Engineer: The target is a nucleotidyltransferase domain protein from Bacteroidales. The site spans helices, a strand and a loop, and the binder is a nanobody.

Target: MHHTKQLVMNNSKVIDSIKQVAERVLPKGSLLYLYGSRARGDWHDGSDWDLLLILDKPRLEHEDFNKYSYPFVEMGWDIGEDIRPHAYTKQEWFDGPHAMFYYNVEEDKQVLYGTK

Starting binder: DVQLVESGGGLVQAGGSLRLSCAASGFTDNIVAMYWGRQAPGKGREWVSGILVRTEKTYYASSVKGRFTISRDNAKNTLYLQMNNLKPEDTALYYCATMTFRNPATLNLAYYWGQGTQVTVSS

A model of the two together, with the target as the first chain:
Amino acid sequence: MHHTKQLVMNNSKVIDSIKQVAERVLPKGSLLYLYGSRARGDWHDGSDWDLLLILDKPRLEHEDFNKYSYPFVEMGWDIGEDIRPHAYTKQEWFDGPHAMFYYNVEEDKQVLYGTK
Amino acid sequence: DVQLVESGGGLVQAGGSLRLSCAASGFTDNIVAMYWGRQAPGKGREWVSGILVRTEKTYYASSVKGRFTISRDNAKNTLYLQMNNLKPEDTALYYCATMTFRNPATLNLAYYWGQGTQVTVSS
Repeated sequence: MHHTKQLVMNNSKVIDSIKQVAERVLPKGSLLYLYGSRARGDWHDGSDWDLLLILDKPRLEHEDFNKYSYPFVEMGWDIGEDIRPHAYTKQEWFDGPHAMFYYNVEEDKQVLYGTK
Repeated sequence: DVQLVESGGGLVQAGGSLRLSCAASGFTDNIVAMYWGRQAPGKGREWVSGILVRTEKTYYASSVKGRFTISRDNAKNTLYLQMNNLKPEDTALYYCATMTFRNPATLNLAYYWGQGTQVTVSS
């Protein structure tokens, strides 16, 4: 996969912007993963940004989307990017039954926010 | 079950206008966002414009800001893109997309796309 200097610089700016939103809105104890092509390095111009948001709470609540996922979508659109957040609780992600998606994400991920 | 159908593309001279429509069906009041993307020959996909359903805020890529206007008709569940002052570099397959709640209890998102409508801008 060949990327120009401009594409690499833009990719890094988006990652920095994602980290900035995470610092602003995510509660302590949250994890944020980048996965998919942007994490693997096989992205092309126009590739989506796949985010996995792992919240340290017993269950997802109706308002969690507006508090924690929505800010990433809005920031992405402010800079012309399609950011796709998916939310789990820590119990759902780490203690649940694991299928291929779990293993693919855990293999590919970059941790953008939080510690295990 | 869910479906997005774009229309309104065609051939237009530079400086002209087109209005794209996207009819959304099969959705159960679970749409978070609707947006337009495009893909030009030999280039990657580009996000063009979006609307967030809850706030009704609209967003535009810098390449189209001031020339394109997104709107939505809630009663018909139809998304529009008014494209003015078209340029040859706007030539692309334009597609409509949604971001929806897959399950209201989990708040996980699903993403749907239409097949697209071709816009060709000649010099």

Analyst: All structures and outcomes here are computed predictions about the interface, not measurements. Numbering is sequential along each chain, with no antibody scheme. Each round edits the baseline, the best design so far.

Engineer: Is the A33E+I51V variant a poorer binder than the start?

Analyst: Yes, a far poorer one is predicted. Binder Ala33 originally rests against target Trp77, which binder Ile51 only grazes. The variant has no reliable pose. A charge beside that ring may be unfavorable, but neither edit is isolated.

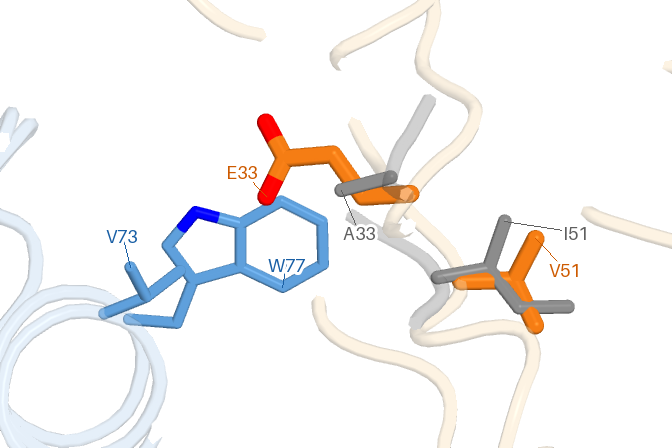
A33E+I51V near target Val73 and Trp77, with old side chains gray, new ones orange and target residues blue. In every panel, a dashed line is a polar contact in that particular model; the description keeps to bonds found in a majority of the models.

Engineer: Is binding preserved, improved or reduced following T55N+N108Y?

Analyst: Improved, in the prediction, making this the baseline. Both binder positions go from marginal to definite contact: Asn55 hydrogen-bonds to target Glu74, and Tyr108 lies against target His86. Either could account for the gain.

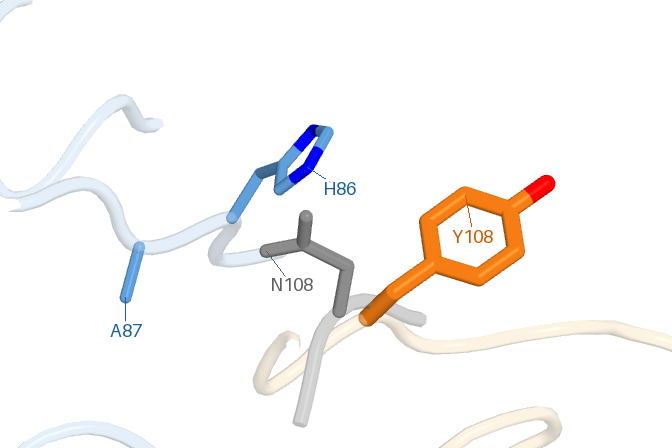
N108Y beside target His86 and Ala87.

Engineer: Which way does binding move with A105R?

Analyst: Upward, as modelled, so it carries forward. The binder's CDR3 arginine only brushes target Leu60, as alanine does, plus Glu92. The benefit may be indirect: binder Thr106 gains a hydrogen bond to target His86, and binder Leu107 pairs backbones with target Ala87.

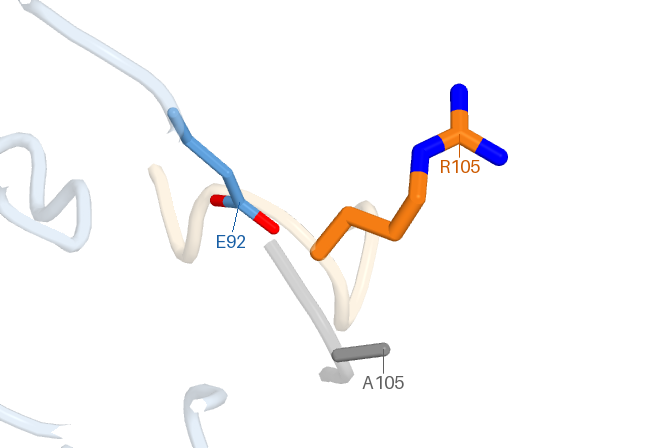
A105R near target Glu92, with the old binder laid onto the new pose.

Engineer: Would you expect R54P to destabilise the complex?

Analyst: Yes, it is predicted to, so the baseline stands. Proline keeps the CDR2 contact with target Tyr70 but loses arginine's hydrogen bond to the backbone of target Asn66. Binder Thr106 also loses its bond to target His86, which may contribute.

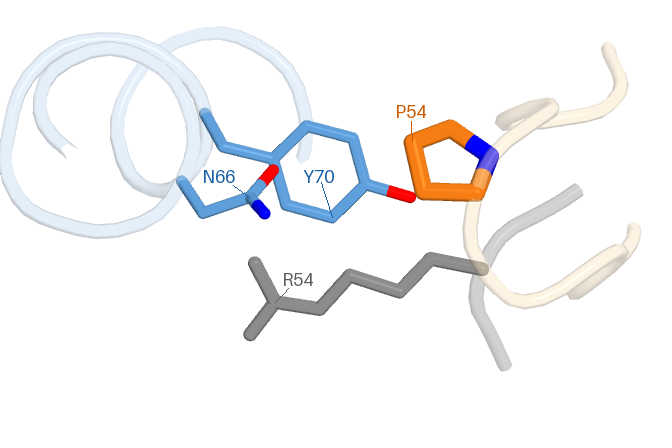
R54P beside target Asn66 and Tyr70.

Engineer: Would skipping G50W mean missing a better binder?

Analyst: No, predicted binding falls steeply. Binder Gly50 sits just within reach of target Trp77, and the variant finds no dependable pose. There is probably no room for a second bulky ring.

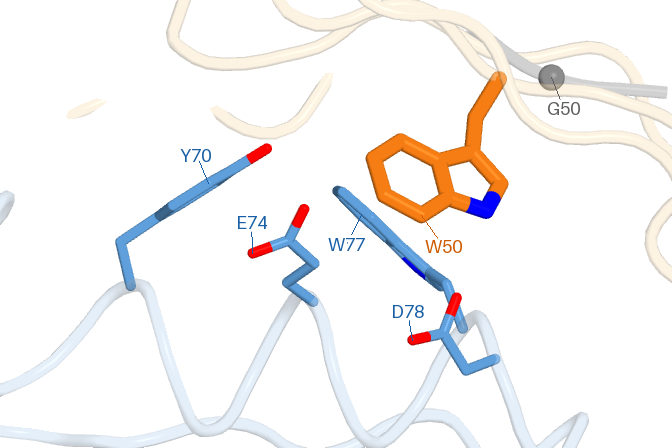
G50W near target Tyr70, Glu74, Trp77 and Asp78.

Engineer: Does L52Y+M99Y make a poorer binder than the baseline?

Analyst: Yes, much poorer by prediction. Binder residue 52 leaves target Glu74 and Trp77 for Phe65, Asn66 and Tyr70. Binder Tyr99 keeps methionine's contacts and hydrogen-bonds to target Asp82. The pose shifts, bringing binder Arg45 near the like-charged target Arg84, perhaps because the larger rings fit badly.

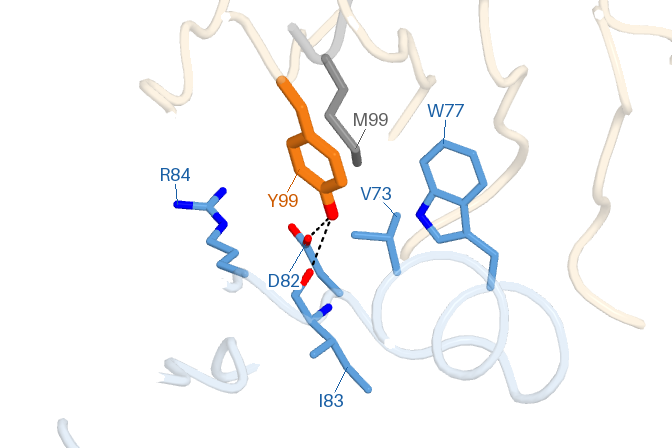
M99Y among target Val73, Trp77, Asp82 and Arg84.

Engineer: Does Y111D preserve, improve or reduce binding?

Analyst: It improves predicted binding and joins the baseline. Binder Tyr111 leans on target Arg84 and hydrogen-bonds to it and Asp82. Aspartate trades these for a salt bridge with Arg84, suggesting that an opposite charge suits this spot better.

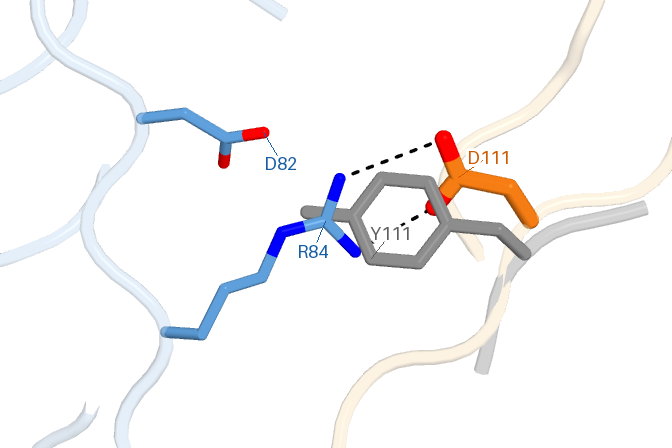
Y111D beside target Asp82 and Arg84.

Engineer: In which direction, if any, does L107S move binding?

Analyst: Neither, as computed, so leucine stays. Serine gives up packing against target Leu60, Asp64 and Phe65 but retains the backbone hydrogen bond to Ala87. The backbone may matter more here than the side chain.

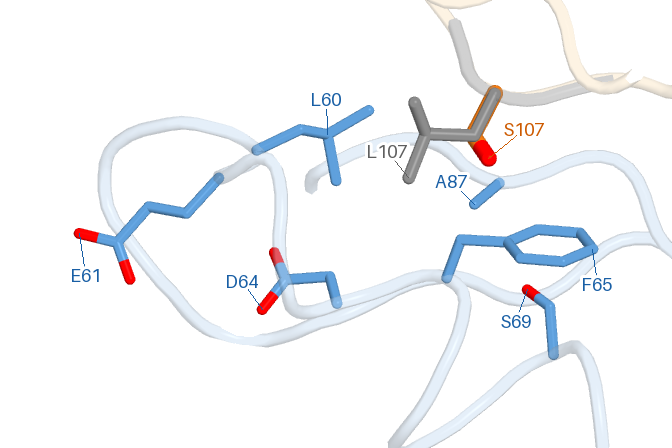
L107S near target Leu60, Asp64, Phe65 and Ala87.

Engineer: Is K57F likely to destabilise the complex?

Analyst: Yes, severely in the model. Binder Lys57 forms a salt bridge with target Asp78, whereas phenylalanine merely lies against Asp78 and Trp77. Binder Tyr59 also loses its hold on that aspartate, which appears to need polar partners.

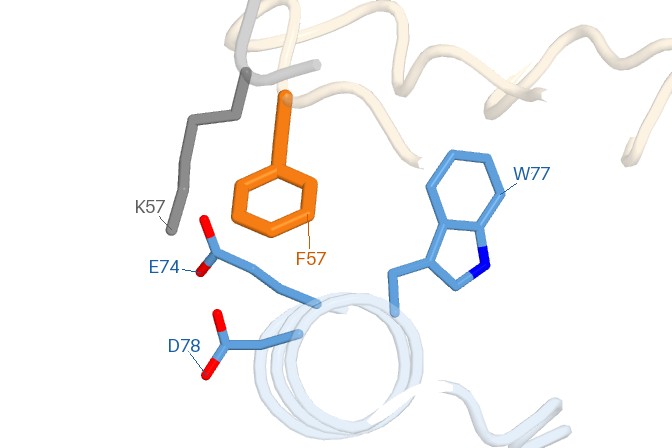
K57F beside target Glu74, Trp77 and Asp78.

Engineer: If I leave out R54S, do I miss a better binder?

Analyst: No, expected binding is far weaker. Serine touches target Tyr70, as arginine does, and even adds a hydrogen bond to it. The local contacts don't explain the decline.

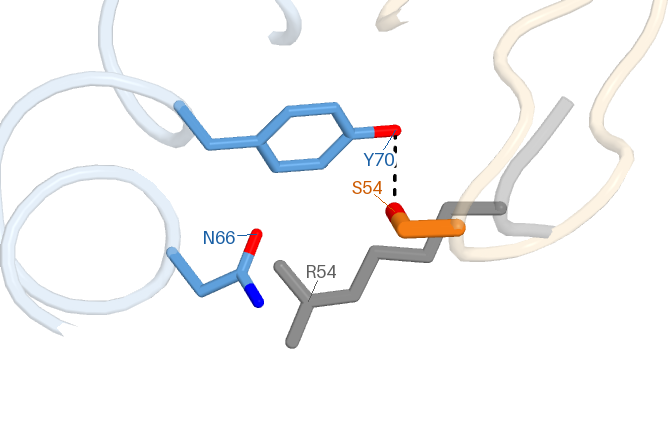
R54S near target Asn66 and Tyr70.

Engineer: Is R54P+N103M+A110Y a poorer binder?

Analyst: No, it is modelled as equivalent, and the baseline holds. Binder Pro54 still meets target Tyr70, and binder position 110 remains without steady contact. Where binder Asn103 skims target His62, methionine packs against target Leu60, Glu61 and His62, possibly offsetting the cost of proline seen in round four.

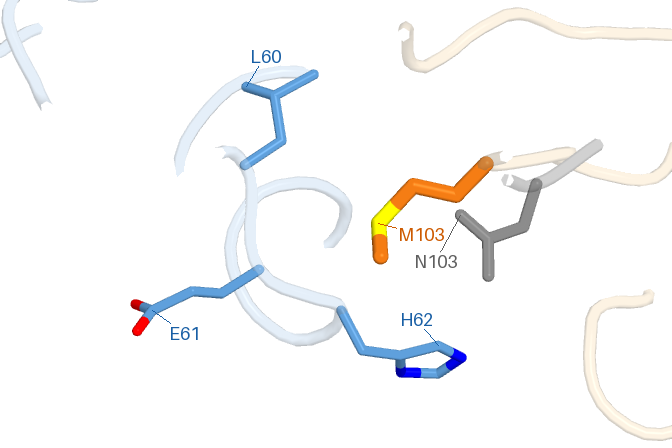
N103M beside target Leu60, Glu61 and His62.

Engineer: After I51L+R54V+D111Y, is binding preserved, improved or reduced?

Analyst: Greatly reduced, the prediction says. Binder positions 51 and 54 keep similar contacts, but Tyr111 forfeits the salt bridge to target Arg84. The pose shifts, and CDR2 loses polar links to target Glu74 and Asp78. Earlier rounds cast suspicion on both R54V and D111Y.

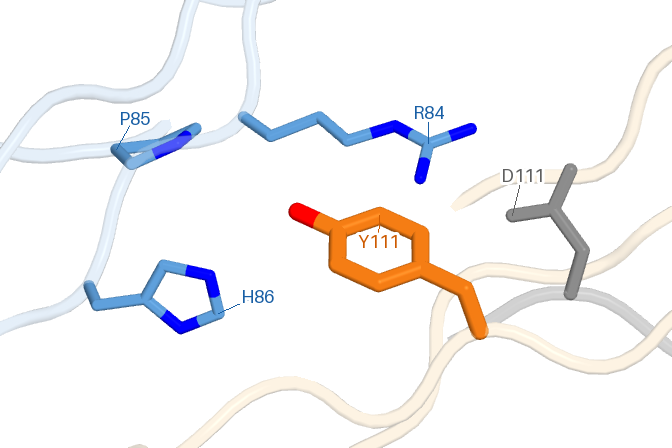
D111Y near target Arg84, Pro85 and His86.

Engineer: Which direction does binding take with T28L+N55G+Y108L?

Analyst: Downward, as computed. Binder position 28 has no steady contact either way, and Leu108 still meets target His86. Binder Gly55 lacks asparagine's hydrogen bond to target Glu74, a plausible cause that this round cannot isolate.

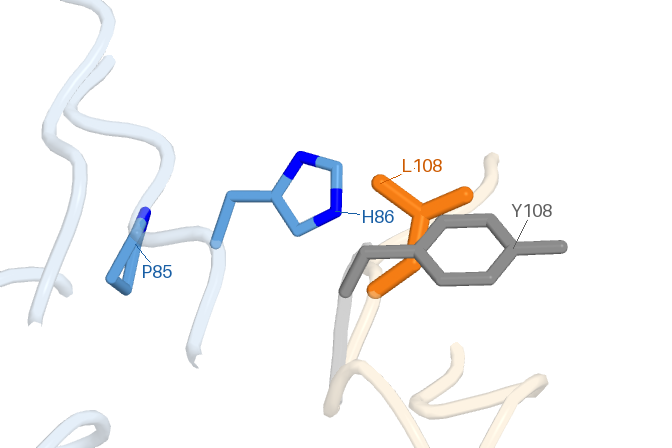
Y108L beside target Pro85 and His86.

Engineer: Would A33I+I51H destabilise the complex?

Analyst: Yes, a large loss is predicted. Binder Ile33 adds target Val73 to alanine's Trp77 contact, while binder position 51 stays peripheral. Binder Lys57 and Tyr59 lose their bonds to target Asp78. Crowding at 33 would fit round one, but both rounds also alter 51.

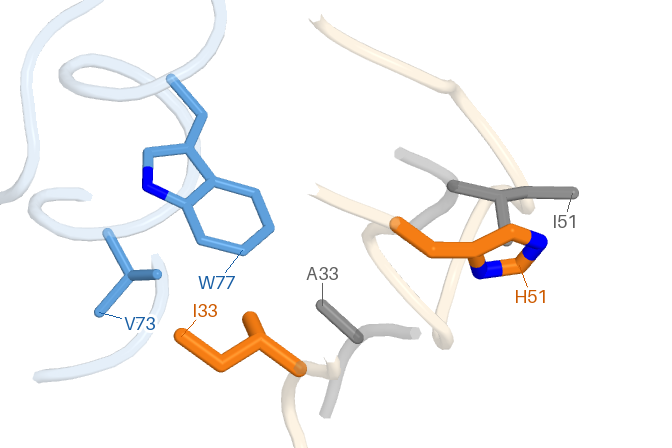
A33I+I51H near target Val73 and Trp77.

Engineer: Would dropping Y35A cost me a better binder?

Analyst: No, predicted binding is about the same, so tyrosine stays. Binder residue 35 exchanges contact with target Trp77 for target Met1, whose backbone also hydrogen-bonds to binder Asp111. Either the ring is dispensable or these contacts compensate.

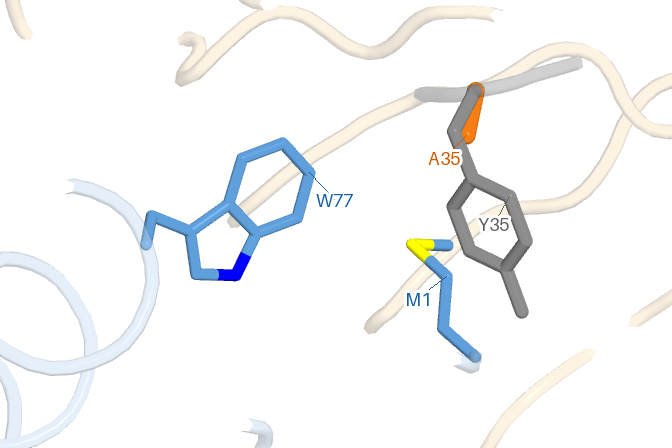
Y35A with target Met1 and Trp77.

Engineer: Does T58A+F101L+T106S bind more poorly than the baseline?

Analyst: No, it is predicted to bind better, and all three carry forward. Binder Leu101 keeps phenylalanine's contact with target Phe65 and adds His62. Binder Ser106 preserves threonine's contacts with target His86 and Tyr88, while binder position 58 still has no steady partner. No single edit can be credited.

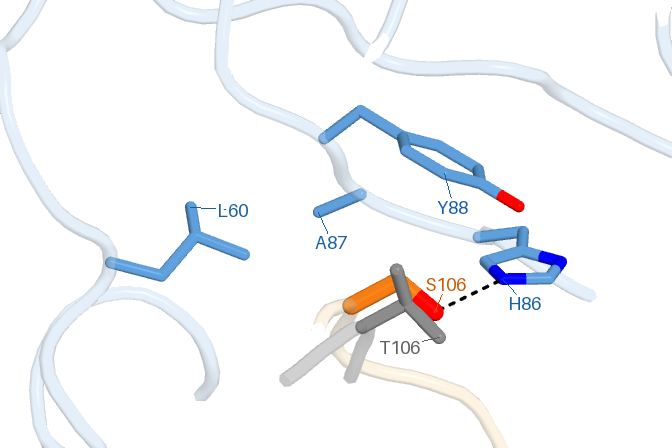
T106S near target Leu60, His86, Ala87 and Tyr88.

Engineer: Is binding preserved, improved or reduced with V32M+Y35M+Y59N?

Analyst: Sharply reduced, as modelled. The methionines keep their predecessors' contacts. Binder Tyr59 lies across target Trp77 and Asp78 and hydrogen-bonds to the latter, whereas asparagine only bonds to that tryptophan's backbone. Binder Trp47 also leaves target Trp77, so lost aromatic packing may contribute.

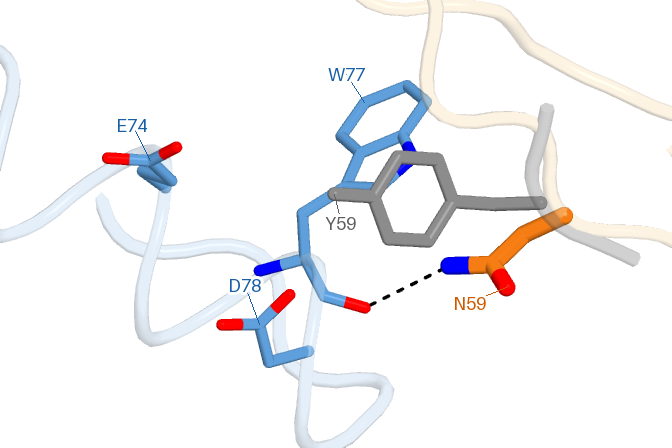
Y59N beside target Glu74, Trp77 and Asp78.

Engineer: Which way does L109F move binding?

Analyst: Downward, by prediction. Binder Leu109 touches target Phe65, and phenylalanine also reaches target Val73, Arg84, Pro85 and His86. However, binder Val32, Met99 and Leu101 each lose a contact, so the ring may displace its neighbours.

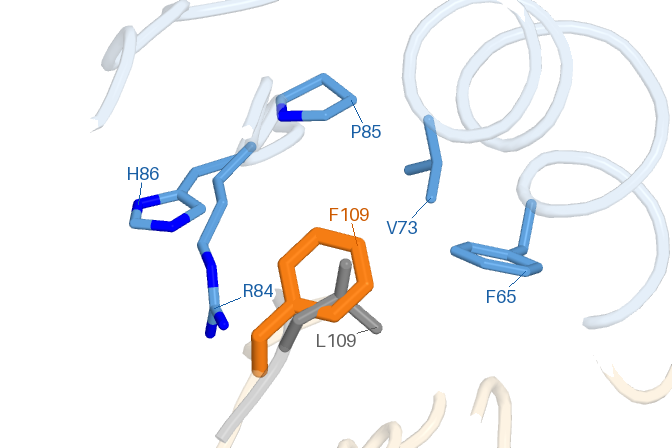
L109F among target Phe65, Val73, Arg84, Pro85 and His86.

Engineer: Which design is best overall?

Analyst: The one carrying T55N+T58A+F101L+A105R+T106S+N108Y+Y111D. It is predicted to bind far better than the start, with a confidently modelled interface.

Final binder: DVQLVESGGGLVQAGGSLRLSCAASGFTDNIVAMYWGRQAPGKGREWVSGILVRNEKAYYASSVKGRFTISRDNAKNTLYLQMNNLKPEDTALYYCATMTLRNPRSLYLADYWGQGTQVTVSS

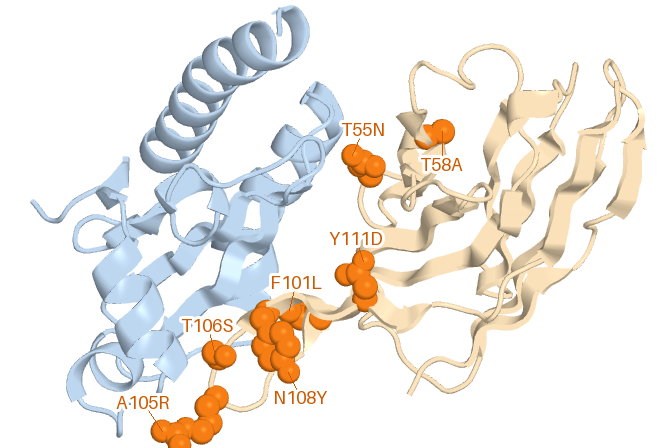
The final complex, with the target pale blue, the binder pale orange and side chains changed from the start as orange spheres.

Engineer: What does this target want from a binder?

Analyst: The predictions favor surrounding target Trp77 with the binder's small Ala33, aliphatic Leu52 and Met99, and aromatic Trp47 and Tyr59. Target Phe65 takes moderately sized hydrophobic partners, such as binder Val32, Leu101 and Leu109.

They also favor polar matching: binder Asn55 to target Glu74, binder Tyr59 to target Asp78, and an acidic binder residue 111 to target Arg84. Along the target strand, His86 takes a hydroxyl from binder position 106, and Ala87 pairs with the backbone of binder 107. Binder Arg54 and Lys57 are worth keeping, although the lysine's salt bridge is absent from the final model.

They argue against bulky rings at binder positions 50, 57 and 109 and, less certainly, against enlarging 33, 52 or 99. Extra contacts seem to help little when they cost the links to the target's acidic residues.